# Shaping a nanobody against a phosphatase-domain protein

The target is a phosphotyrosine protein phosphatase I domain-containing protein from Asticcacaulis; the sequence used may represent a single domain. The site is largely helical, mixing nonpolar surface with charged side chains.

Target sequence: MINVLFMAERNSSRSILAEALLNRLGAGRFEAFSAGVTPAVAISPYAIALLHKINYKIEMLSPKSVEDFGHDAAPPINIVFRLSHHLPKGKMPIFHGDPMIIDWFLPDPEDVAGSPAQIATAYADLFGALCNRIEVLTHMPVEHVCSPVARLRLERMGEDYIRLAS

Starting nanobody: QVQLVESGGGLVQAGGSLRLSCAASGSISWFILFGWYRQAPGKQRELVAVILGQDITAYADSVEGRSTISSDNAKNTVYLQLSSLKPEDTAVYYCNAYNFGLGSRIRFYRYWGQGTQVTVSS

All structures and binding effects described here are computed predictions, not laboratory measurements. Numbering runs sequentially along each chain, without an antibody scheme. Each mutant is made from, and compared with, the baseline: the best design so far.

## 1. What does G53L+Y98D do?

The calculation disfavors it. In CDR2, L53 rests against target A49, L50 and K53. In CDR3, however, Y98 loses its packing and its hydrogen bond to target D125, leaving two negative charges close together. Repulsion is a plausible cost, though the mutations are not tested separately.

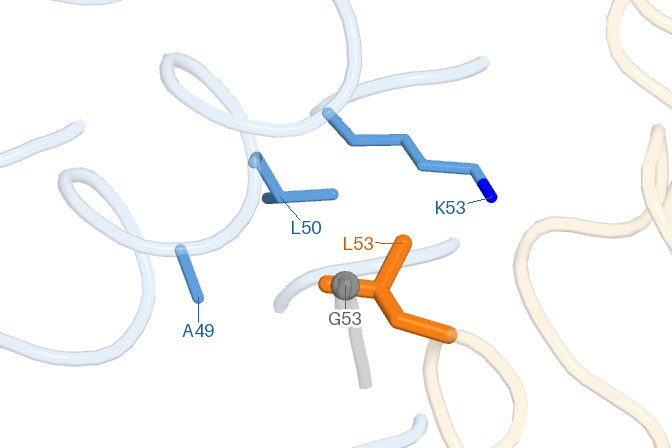
G53L beside target A49, L50 and K53, with the old residue in gray, the new in orange and the target's in blue. The close-ups each come from a single predicted structure, whose polar contacts are dashed; a bond that most other predictions lack is treated as absent in the text.

## 2. How does Q54M+Y59I fare?

This CDR2 pair is computed to be unfavorable. Both original residues only graze the target; M54 still brushes target K53, while I59 has no lasting contact. New hydrogen bonds appear elsewhere, so the contacts do not readily explain the decline.

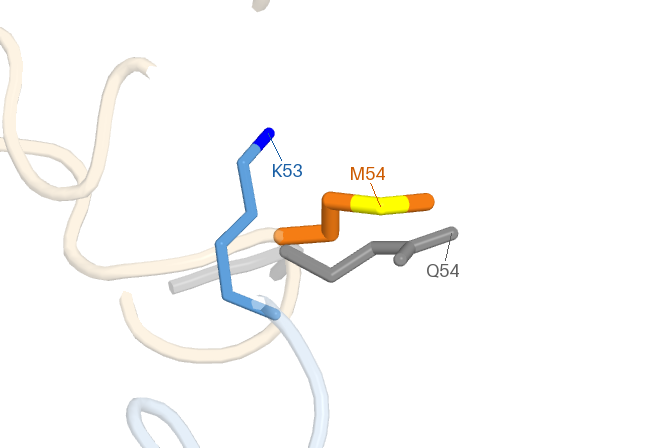
Q54M next to target K53.

## 3. What follows from V50F+R110H?

The mutant is strongly disfavored. In the baseline, V50 of CDR2 sits against target A117, and R110 of CDR3 skims target T121 and D125. Phenylalanine might crowd the interface, but the mutant cannot be placed reliably, so its contacts are unknown.

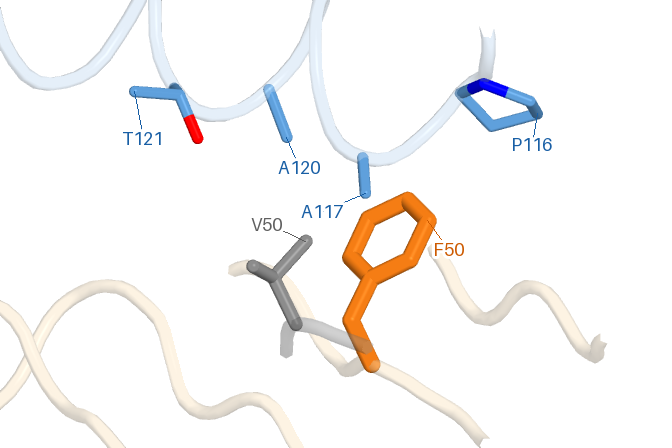
V50F with target P116, A117, A120 and T121.

## 4. What is the effect of S104T?

The calculation is indifferent, and the baseline stays. Serine and threonine at this CDR3 position both just reach target H139, so the extra methyl group probably has little to engage.

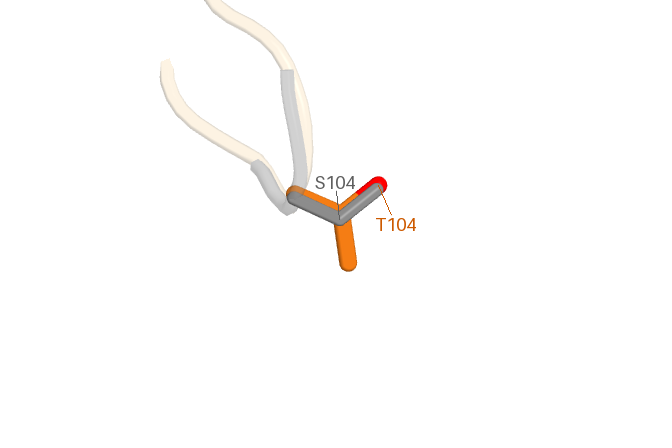
S104T, with no target residue near enough to draw.

## 5. How does I32F+V50T compare?

It is computed to be highly unfavorable. I32 of CDR1 nestles among target L50, A124 and F127; phenylalanine loses the A124 contact, while polar T50 only grazes target A117. The nanobody shifts, and its Y98 loses the hydrogen bond to target D125. Either mutation could be disturbing a close nonpolar fit.

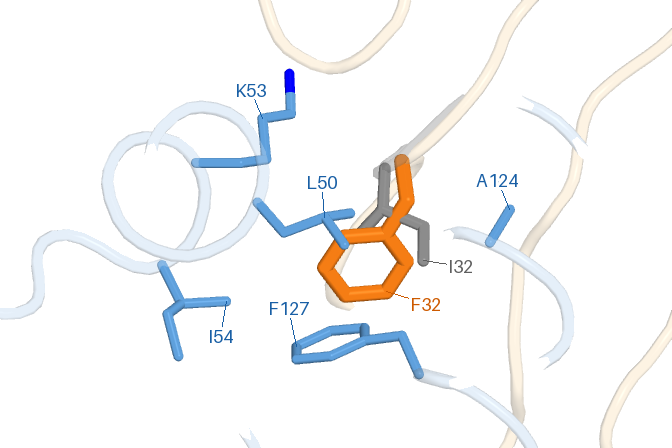
I32F among target L50, K53, I54, A124 and F127.

## 6. What happens with I32P?

The calculation strongly disfavors it. Proline makes only glancing contact with target L50, K53 and F127, and none with A124. This nonpolar patch appears to suit isoleucine's reach and shape, and proline may also distort the loop.

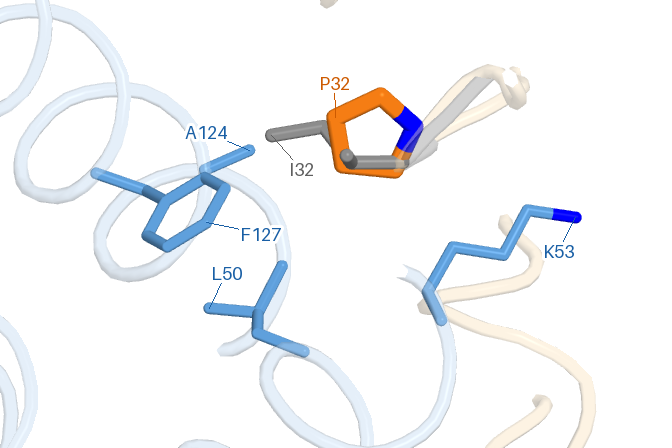
I32P with target L50, K53, A124 and F127.

## 7. What does S104G do?

The prediction hardly moves, so S104 remains. Glycine gives up the faint contact with target H139. Together with the threonine result, this suggests that the side chain contributes little.

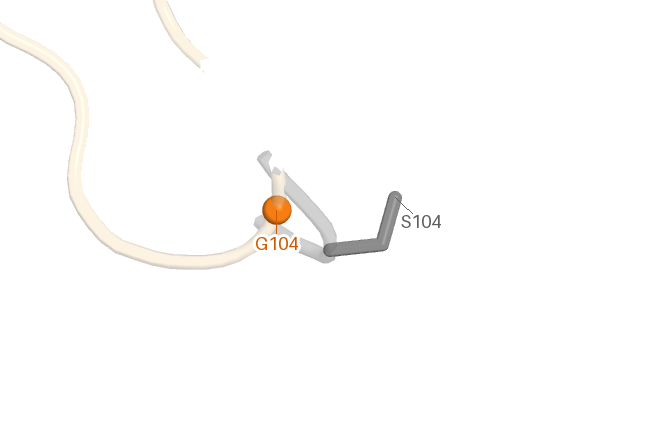
S104G, with no target residue close enough to show.

## 8. How does G53N fare?

It is strongly disfavored by the calculation. Glycine lies lightly against target A49 and K53, whereas asparagine brushes only A49. Its binder neighbors rearrange: L52 leaves target A120 for A49 and gains a backbone hydrogen bond to target K53, while I56 loses target A49. A side chain here may disturb how CDR2 sits, which would also fit the mutant containing G53L.

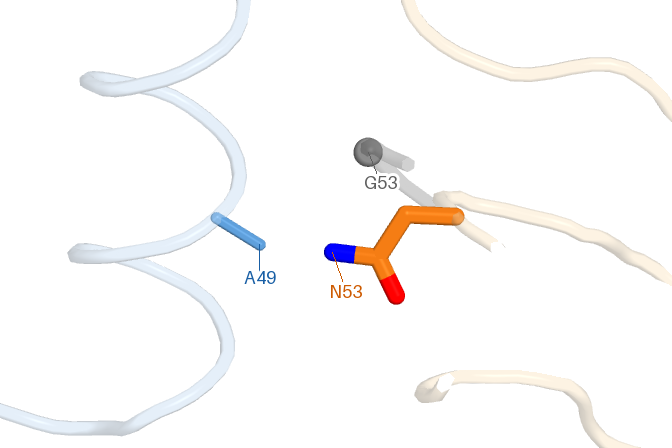
G53N near target A49, with the old binder overlaid on the new pose.

## 9. What comes of F100L?

It is computed to be favorable and becomes the baseline. In CDR3, phenylalanine contacts target I54, F127 and C131; leucine retains only C131. Elsewhere, binder F31 gains a backbone hydrogen bond to target K53, and the backbones of binder Y59 and target A117 form another, although W30 and I106 each lose some packing. A smaller nonpolar residue may let the whole nanobody settle better.

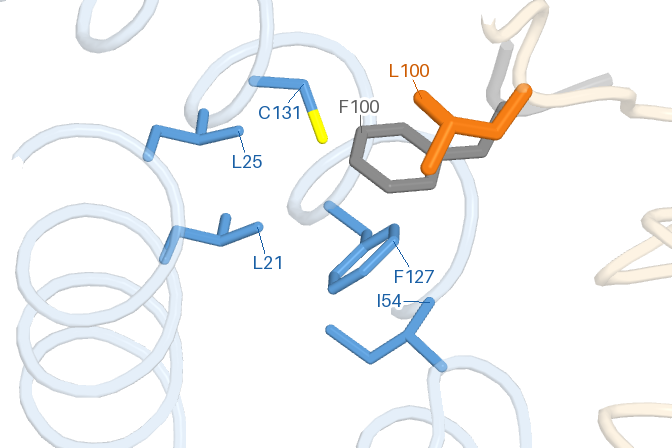
F100L amid target L21, L25, I54, F127 and C131.

## 10. What is the effect of L52Q+R110K?

The calculation disfavors the pair. L52 of CDR2 spans target Y46, L50, A120 and A124, while glutamine meets A49 and L50. Binder I32 also loses packing, and Y59 its backbone bond. K110 preserves the salt bridge that R110 now makes with target D125, so suspicion falls on placing a polar amide in a nonpolar patch, though that is not isolated.

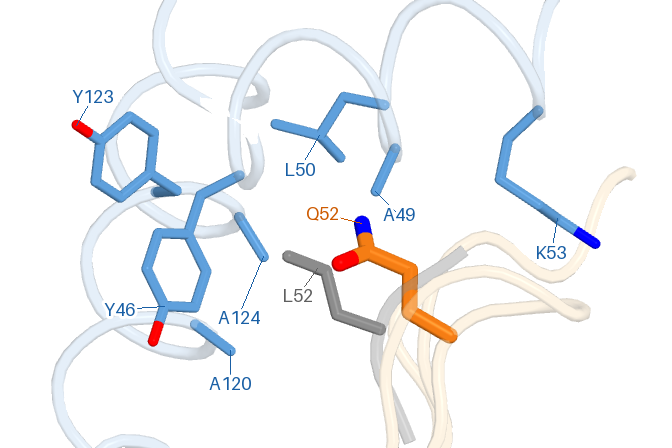
L52Q with surrounding target residues, including Y46, L50, A120 and A124.

## 11. How does F31I+I106V compare?

It is favored by the calculation, and both mutations join F100L in the baseline. I31 in CDR1 gives up the backbone hydrogen bond to target K53, but neighboring W30 now bonds to that residue's backbone and meets target I54. In CDR3, V106 keeps the contact with target L25, adds C131 and E135, and makes a backbone hydrogen bond to E135. The shorter side chain may let the loop approach more closely, but credit belongs to the pair.

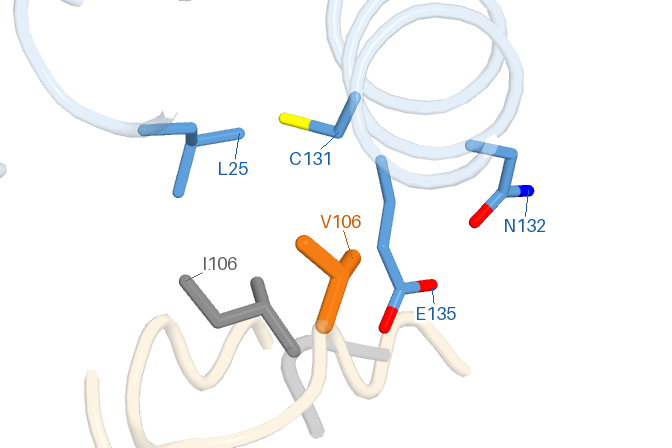
I106V beside target L25, C131, N132 and E135.

## 12. What happens with L100Y+R110L?

The result is computed to be very unfavorable. Baseline L100 now touches target F127 and C131; tyrosine loses F127 and hydrogen-bonds to target E135. L110 trades the salt bridge with target D125 for contact with target L164 and A165, and the nanobody shifts. An aromatic ring at position 100 may fit less well, consistent with F100L, but either mutation could contribute.

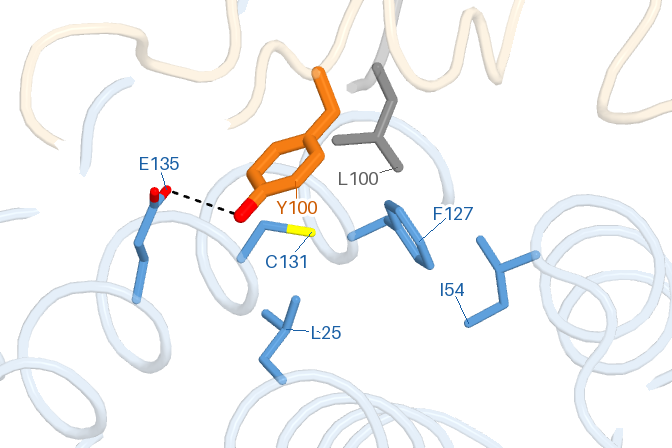
L100Y with target L25, I54, F127, C131 and E135.

## 13. What does A58V+Y59R do?

It comes out level with the baseline and is not kept. V58 retains alanine's contacts with target P116 and A117 and adds Y46, while R59 loses the backbone bond to target A117. The gain and loss may cancel.

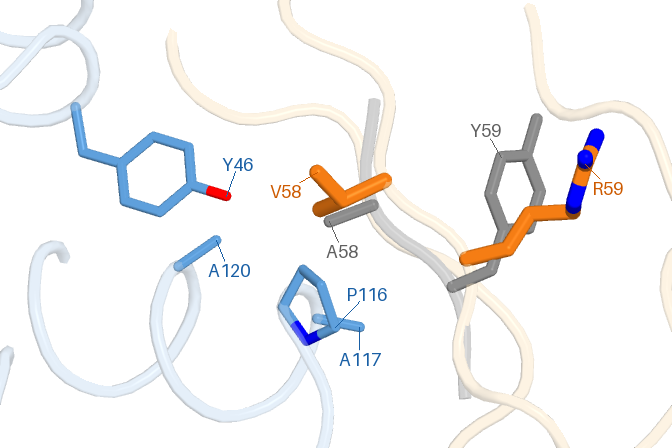
A58V+Y59R near target Y46, P116, A117 and A120.

## 14. What follows from W30D?

The change is computed to be roughly neutral, and W30 stays. Tryptophan lies against target K53 and I54 and bonds to the K53 backbone, whereas aspartate makes no persistent contact. The contacts do not explain why that loss is tolerated.

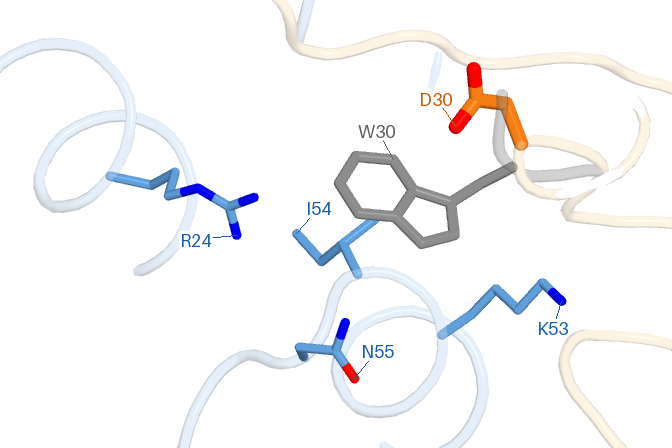
W30D with target R24, K53, I54 and N55.

## 15. How does Y59E+R110K fare?

The calculation shows no clear preference, so the baseline holds. E59 loses the backbone bond to target A117, while K110 maintains the salt bridge to target D125. Lysine seems an adequate substitute here, and the backbone bond looks dispensable.

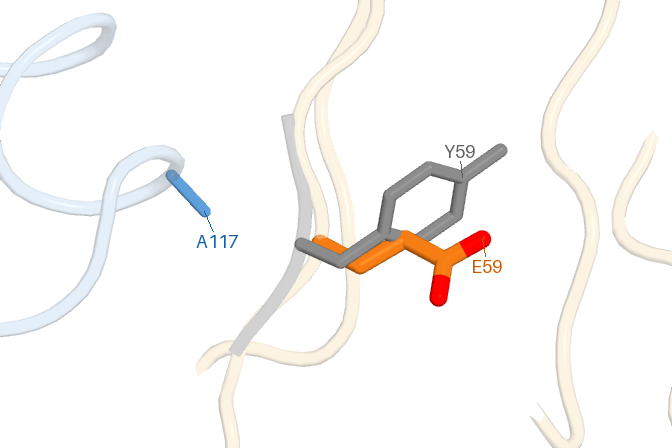
Y59E next to target A117.

## 16. What comes of I56L+R110T?

It is neither favored nor disfavored, and is not adopted. L56 in CDR2 covers target Y46 and A49 as isoleucine does. T110 drops the salt bridge to target D125, and binder V106 loses its contact with target C131 and its bond to E135. A new hydrogen bond from binder R105 to target H139 may partly compensate.

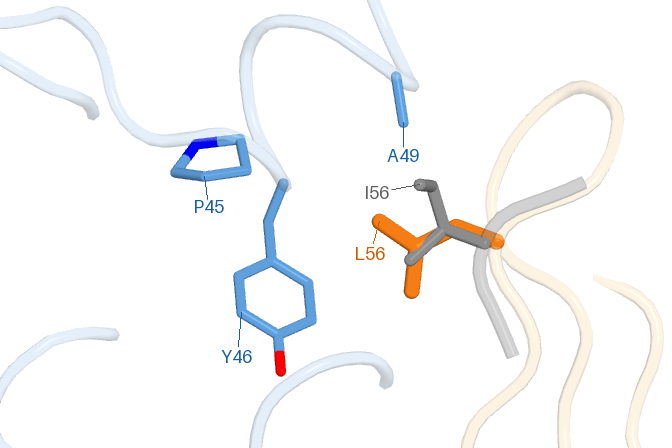
I56L beside target P45, Y46 and A49.

## The resulting design

The best design carries F31I+F100L+I106V. The calculation strongly favors it over the start and predicts its interface with confidence.

Final nanobody: QVQLVESGGGLVQAGGSLRLSCAASGSISWIILFGWYRQAPGKQRELVAVILGQDITAYADSVEGRSTISSDNAKNTVYLQLSSLKPEDTAVYYCNAYNLGLGSRVRFYRYWGQGTQVTVSS

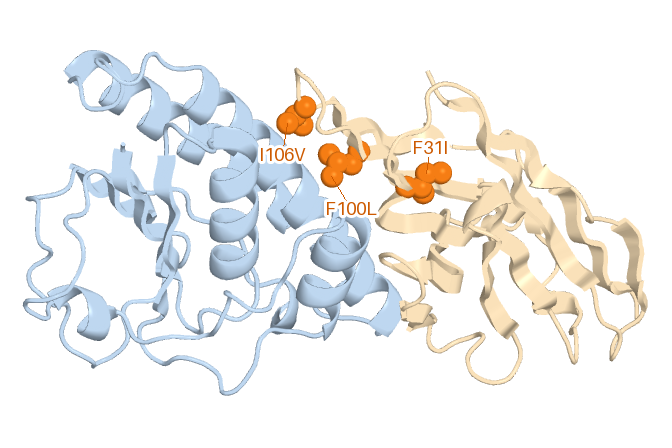
The whole final complex, with the target in pale blue, the binder in pale orange and the mutated side chains as orange spheres.

## What this target wants from a binder

The predictions favor a closely fitted nonpolar core. Binder I32 and L52 cover the helical surface formed by target Y46, L50, A120, A124 and F127, with compact V50 against target A117 and glycine preferred at binder position 53. In CDR3, leucine is favored over phenylalanine at position 100, facing target F127 and C131. Valine at 106, favored together with isoleucine at 31, adds packing nearby.

The favored design also meets the target's acids with complementary groups: Y98 hydrogen-bonds to target D125, and R105, which is never varied, pairs with target E135. Binder positions 30, 56, 58, 59, 104 and 110 tolerate at least some substitutions, several tested only in pairs, so a visible contact is not always a necessary one.

The predictions argue most directly against proline at binder position 32 and asparagine at 53. Paired mutations also cast doubt on aromatic bulk at 32 or 50, tyrosine at 100, polar residues at 50 or 52, and a negative charge facing target D125.